# Side-chain substitutions in a minibinder against a halobacterial thioredoxin

A binder at this site must cover exposed tryptophan, proline and leucine side chains while accommodating the carboxylates and backbone polar groups beside them. The site, formed largely by loops, belongs to a thiol-disulfide isomerase or thioredoxin from Halobacteria. The binder is a helical protein of 67 residues.

Target sequence: MPSSYRRSFLGACSTALGVGLAGCAGRFTSSTRTDAASGAAASAGDQLALPSAVSRNDLPDGDVVLKPDGKVVLLNFFTTWCRPCQEEMPAFRRLRAEYDTETFHIVSITPEVDEKLIRKFWTEYEGTWPVVTDPSLVATDRWDANSYPTNLVFDADGTPASGDDPEVRARSFEEFKSVVDPLVAEA

Starting binder: SEAAREDMRRRVRVLLGIILDLIRSMGGNTEVDVGEIDRIDANIEETDPDENLATLQAILAQLQREQ

Structure prediction before any mutation:
């Protein structure tokens, strides 16, 4: 039982989930993204939507479409206890302010279900863009986004920002802007 | 279908990792039965993935209430 060695090692799975699942996420290259794309092409809906965790007048309070047509999209997968996720929040706030909502869509996605905890996080780290919950890991599975943070960027046609892998490993606002600027200019 | 069951097993494995990461961030202090988590992991290929996912979602919710 190969997975049994991981049961007795509680802490290892947290960082190994982020990194050790490289065998699951990246090394399952034939699996989730290809299969999800095939499934999406066969079905009517590729407009995955997830429930908003923060209901404010300036943010949607219903389901949020993750990849709306015609917009450059940044999908940010995070957890509230992930320190690198916390550190990225200022960069995303600047990105939200840099581009019009008609051209640039950013949404943060968490597997967590405690909306009070998520709202506290959004207040504390000054989130100004939608945040959604993914407790059944539908978005996570679709894009193999099982390490935190994972940031995916798509152009306005829904195509990955670079090559066939939407993952972007930028850290700073300037690095994210360098990815997003050309995509917005082409839209 | 067979593809749908395998998709669900992948989600179960991911959620297991998320839960273990959260427990680690809490310093291992939890009233959650870690033995149950270990049993799900050990038997993932032999058990119903829908039931496993539901059980793990409930465990995650309990952990978040303990935070």
């Amino acid at each position: 039982m190969p997975s049994s060695y991981r049961r007795s090692f509680l802490g290892a799975c947290s960082t190994a989930l982020g990194v050790g699942l490289a065998g699951c996420a990246g090394r399952f290259t034939s699996s989730t993204r290809t299969d999800a794309a095939s499934g999406a092409a066969a079905s009517a809906g590729d407009q995955l939507a997830l429930p908003s965790a923060v209901s404010r007048n300036d943010l949607p309070d219903g389901d949020v479409v993750l990849k709306p047509d015609g917009k450059v999209v940044l999908l940010n997968f995070f957890t509230t206890w992930c320190r690198p996720c916390q550190e990225e929040m200022p960069a995303f706030r600047r990105l939200r302010a840099e581009y019009d909502t008609e051209t640039f869509h950013i949404v943060s996605i968490t597997p967590e279900v405690d909306e009070k905890l998520i709202r506290k996080f959004w207040t504390e780290y000054e989130g100004t863009w939608p945040v959604v919950t993914d407790p059944s890991l539908v978005a996570t599975d679709r894009w193999d986004a099982n390490s935190y943070p994972t940031n995916l960027v798509f152009d306005a046609d829904g195509t990955p920002a670079s090559g066939d892998d939407p993952e972007v490993r930028a850290r700073s606002f300037e690095e994210f802007k360098s990815v997003v600027d050309p995509l917005v200019a082409e839209a | 279908s067979e593809a749908a069951r395998e998709d669900m097993r992948r989600r179960v494995r991911v959620l297991l990792g998320i839960i273990l990461d959260l427990i680690r961030s809490m310093g291992g202090n939890t009233e959650v039965d870690v033995g149950e988590i270990d049993r799900i992991d050990a038997n993932i290929e032999e058990t119903d993935p829908d039931e496993n996912l539901a059980t793990l979602q409930a465990i995650l919710a309990q952990l978040q209430r303990e935070q």

All structures here are computed rather than measured, and each outcome reflects how a predicted interface scores. Every mutant is compared with the template, the best design up to that point.

Initially, binder helix 1 runs from target D141, past L137, to W81, while helix 3 meets target P135 and E112.

## D21E

D21E scores below the template. Binder D21, in helix 1, hydrogen-bonds to target W81, whereas the mutant cannot be placed reliably. Glutamate keeps the charge, so its extra methylene may suit the geometry of that bond less well.

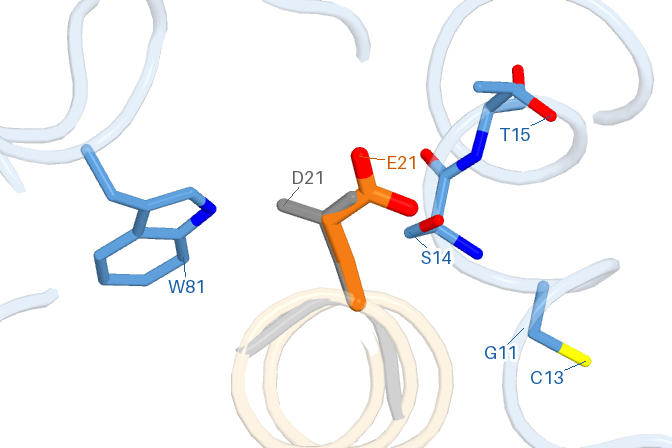
D21E laid onto the template pose, with the old side chain gray, the new one orange and target residues, including W81, blue. The close-ups each come from a single predicted structure, whose polar contacts are dashed; a bond that most other predictions lack is treated as absent in the text.

## R11L+Q57M

The double mutant R11L+Q57M is far inferior by the score. In the template, R11 of helix 1 lies against target L137 and V138 and forms a salt bridge with D141, while Q57 of helix 3 hydrogen-bonds to the backbone of target P135. Neither nonpolar replacement can supply these polar interactions, but the mutant's pose is uncertain and the two effects cannot be separated.

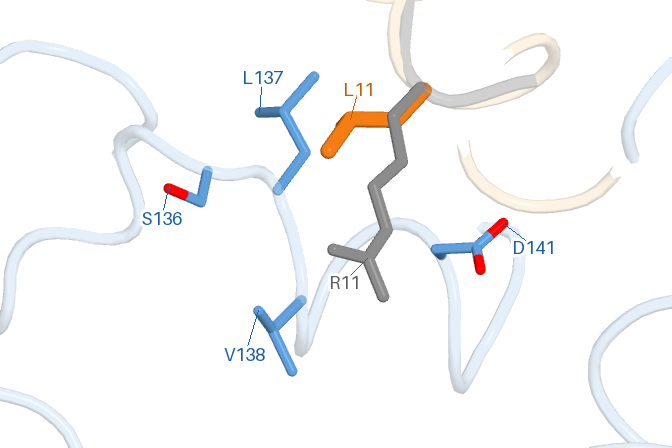
R11L overlaid on the template pose, beside target S136, L137, V138 and D141.

## L22K

L22K scores above the template and is carried forward. Both leucine and lysine at this helix 1 position rest against target W81, and the pose shifts. Lysine may suit an exposed indole by offering methylenes for packing and a charged tip for solvent, although the contacts alone do not explain the gain.

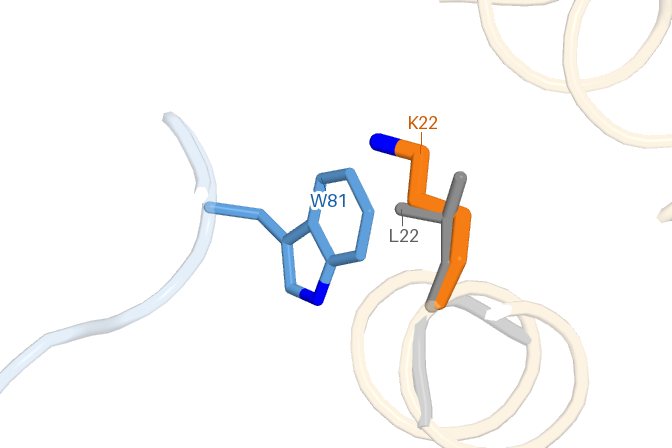
L22K beside target W81, with the old binder laid onto the new pose.

## R10M

With R10M, the design is inferior by the score. Binder R10 in helix 1 forms a salt bridge with target D141; in the shifted pose, methionine finds no lasting partner. Loss of the charge pair is the likely cost.

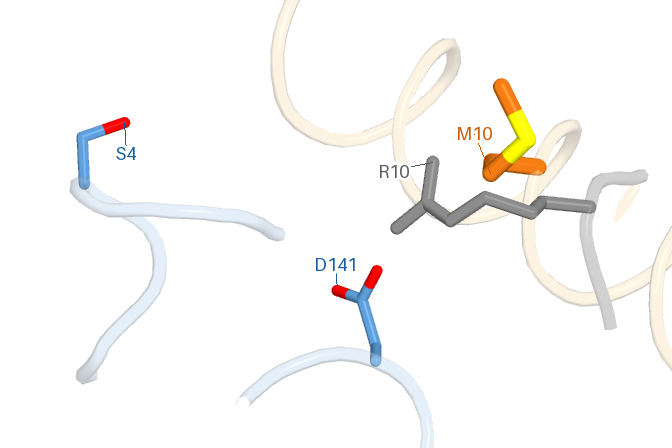
R10M with target S4 and D141.

## D7Q

D7Q is superior by the score, and the template becomes D7Q+L22K. Binder D7, in helix 1, has no persistent contact in the preceding template, although it lies near target D141 in the starting design. Glutamine hydrogen-bonds to D141 as the pose adjusts. A neutral donor plausibly suits this acidic neighbor better than another carboxylate does.

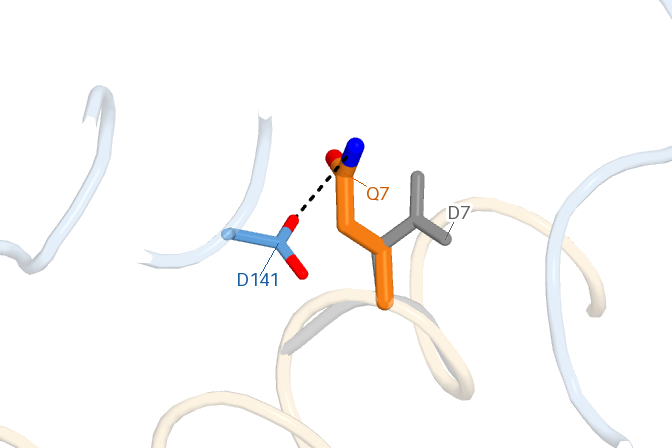
D7Q near target D141, with the old binder superimposed on the new pose.

## L15D

L15D scores far below the template. Binder L15 in helix 1 only grazes target L137; aspartate makes no stable contact, and the binder adopts a different pose. So small a contact hardly explains the loss, which may instead reflect a charge disturbing nonpolar surroundings or the binder's own packing.

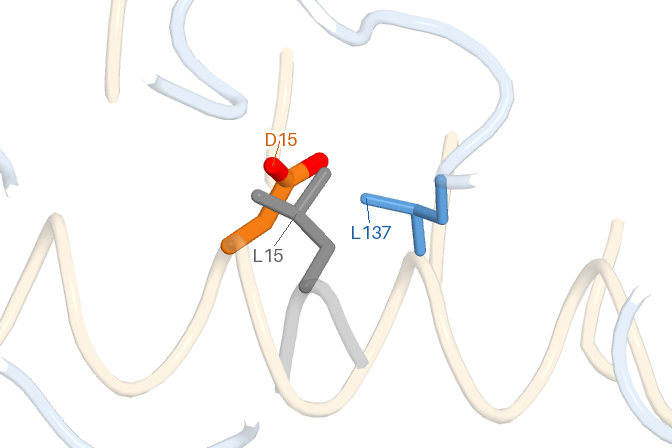
L15D with target L137.

## R11M+L20V

Combining R11M and L20V gives a far inferior score and no dependable pose. Binder R11 now hydrogen-bonds to the backbone of target S136 in addition to its earlier contacts, whereas L20, also in helix 1, does not consistently touch the target. Losing arginine is the likelier cause, but valine's low helix propensity could contribute.

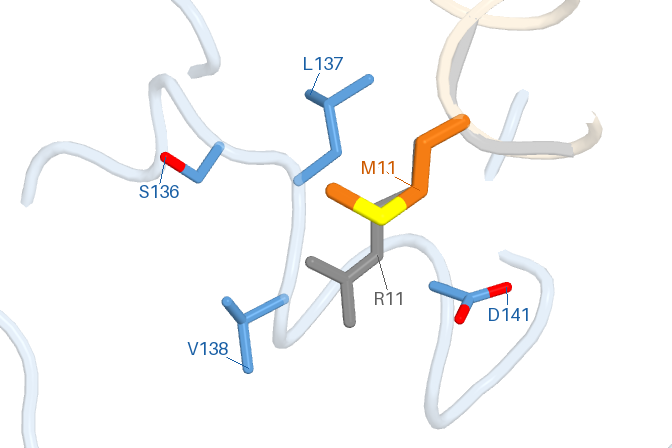
R11M laid onto the template pose, with target S136, L137, V138 and D141.

## R11K

The mutation R11K leaves the design below the template by the score. Lysine retains the hydrogen bond to target S136 and packing against L137 and D141, but the pose shifts, and the D141 salt bridge and V138 contact disappear. Positive charge alone appears insufficient; the broader guanidinium group probably serves both polar partners at once.

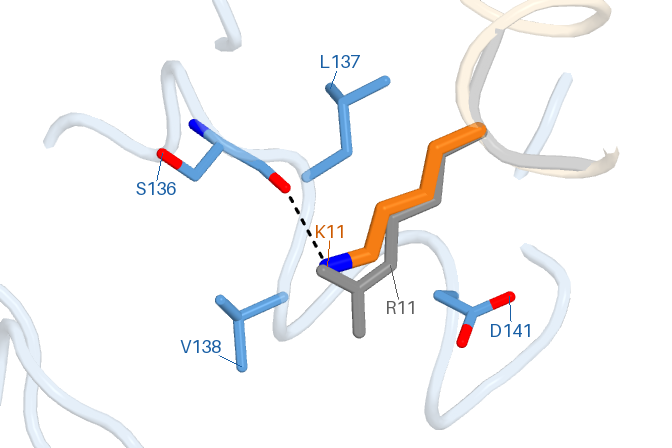
R11K among target S136, L137, V138 and D141, with the old binder laid onto the new pose.

## Q57Y

By the score, Q57Y is far inferior to the template. The glutamine's hydrogen bond to the backbone of target P135 is lost, and tyrosine lies against target V113 in a shifted pose. The rigid ring presumably cannot place its hydroxyl where the amide sits.

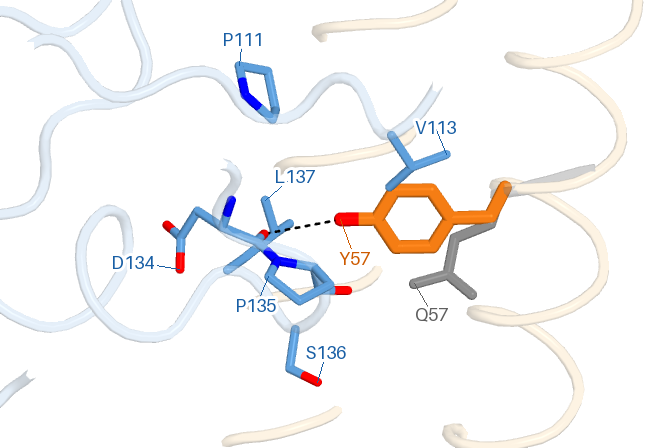
Q57Y with target residues including V113 and P135, the old binder overlaid on the new pose.

## E6K

E6K scores about level with the template and is not retained. The pose shifts, but neither residue at this helix 1 position engages the target steadily, consistent with tolerance of the charge reversal.

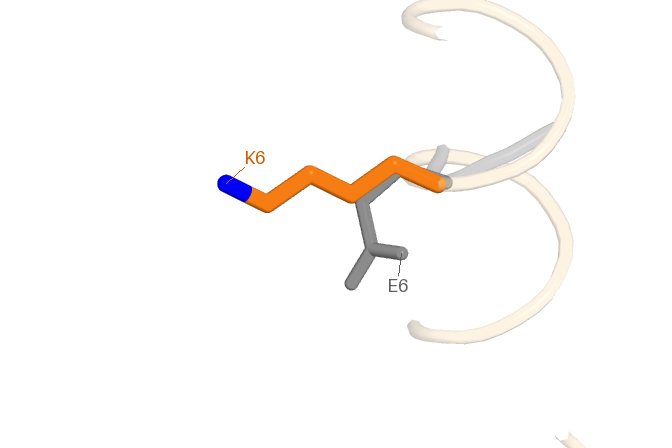
E6K with the old binder laid onto the new pose and no target residue near enough to draw.

## D41E

D41E leaves the score essentially unchanged, so the template stands. Despite some movement of the pose, this helix 2 position has no regular target partner before or after, which probably makes the added length immaterial.

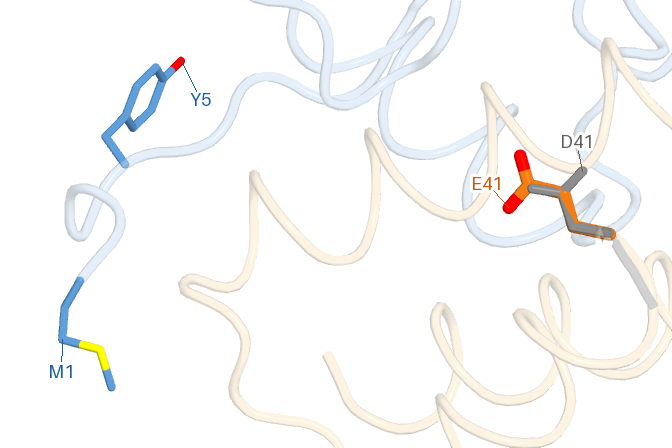
D41E with target M1 and Y5.

## R11L

On its own, R11L scores far below the template. Leucine still touches target L137 and D141 in a shifted pose, but gives up the salt bridge, the S136 hydrogen bond and the V138 contact. The penalty exceeds that of lysine, suggesting that polar interactions supply much of this position's value.

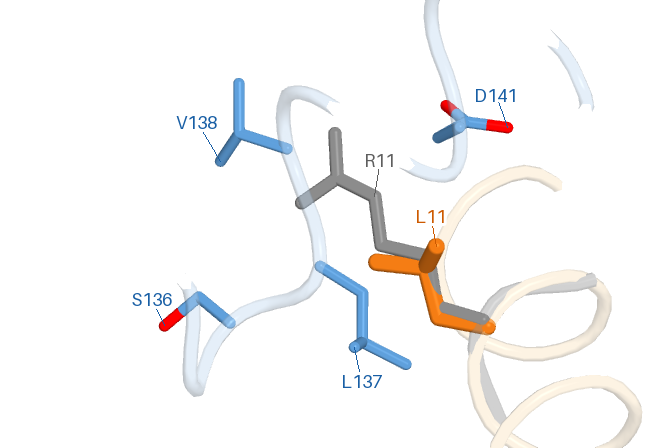
R11L with target S136, L137, V138 and D141.

## Q57L

The Q57L mutant is greatly inferior by the score. The pose moves, and nonpolar contact with target P135 replaces the hydrogen bond to its backbone. As with tyrosine, packing seems a poor substitute for satisfying that backbone group.

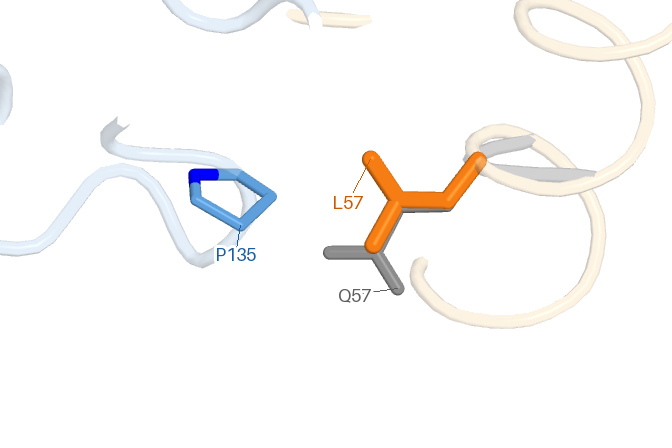
Q57L beside target P135, with the old binder superimposed on the new pose.

## D41W+L60I

Together, D41W and L60I score far below the template. Binder D41 has no sustained target contact, and L60 in helix 3 only brushes target W81 and P111. The mutant's placement is unreliable, so contacts offer no explanation. Either a bulky indole or a β-branched helical residue might disturb the binder.

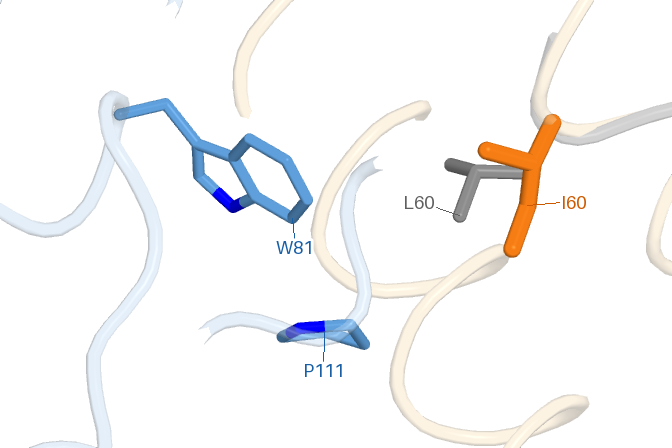
L60I overlaid on the template pose, near target W81 and P111.

## L53F

L53F scores above the template and joins D7Q and L22K. Leucine at this helix 3 position scarcely reaches target S136, whereas phenylalanine lies across P135, S136 and L137. The larger, flat side chain appears to cover loop surface that leucine leaves open.

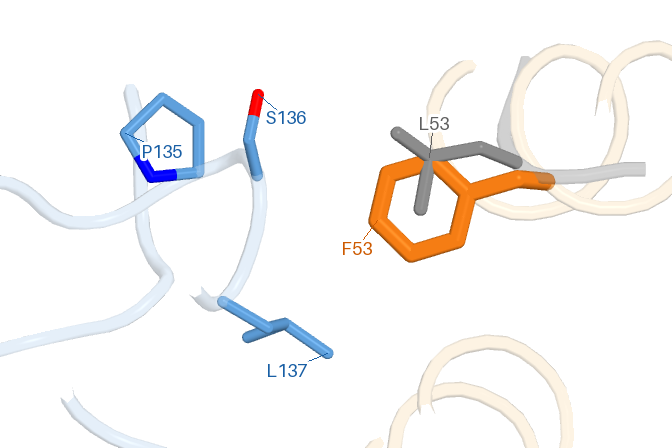
L53F with target P135, S136 and L137.

## V14M+L60F

The pair V14M+L60F is superior by the score, and both mutations are kept. In helix 1, V14 contacts target L137 and N146, while the longer methionine reaches T140, D141, D144 and N146. In helix 3, L60 only skims target W81, while phenylalanine packs against W81, P111 and E112. Nearby, binder Q64 exchanges its hydrogen bond to target E112 for bonds to the backbone of V113 and D114, and gains packing against D114. Fuller surface coverage may explain the gain, but neither mutation can be credited individually.

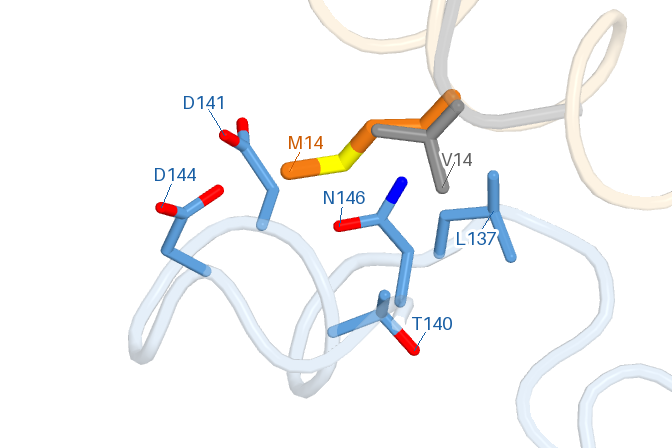
V14M with target L137, T140, D141, D144 and N146.

## D7Q+V14M+L22K+L53F+L60F

The best design overall carries these five mutations. It scores far above the starting binder, and its interface is predicted with confidence.

Final binder: SEAAREQMRRRVRMLLGIILDKIRSMGGNTEVDVGEIDRIDANIEETDPDENFATLQAIFAQLQREQ

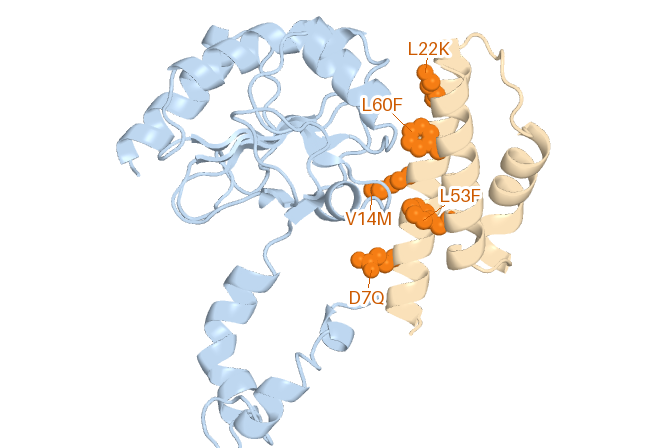
The final complex, with the target pale blue, the binder pale orange and side chains that differ from the start as orange spheres.

The predictions favor precise polar contacts surrounded by broad packing. On the binder, they favor arginine at 11 to span target S136 and D141, arginine at 10 for another salt bridge to D141, glutamine at 57 for the P135 backbone, and aspartate at 21 for W81. Glutamine is preferred to aspartate at 7, although its hydrogen bond does not persist in the final model.

For packing, they favor phenylalanine at 53 over target S136 and L137, lysine at 22 beside target W81, and methionine at 14 together with phenylalanine at 60. Binder I18 and Q64 also sit in the modelled interface, but neither is varied. The substitutions tried singly at binder positions 6 and 41 make little difference. The predictions disfavor replacing either interface arginine, trading the amide at 57 for hydrophobic bulk, lengthening the acid at 21 and placing a carboxylate at 15.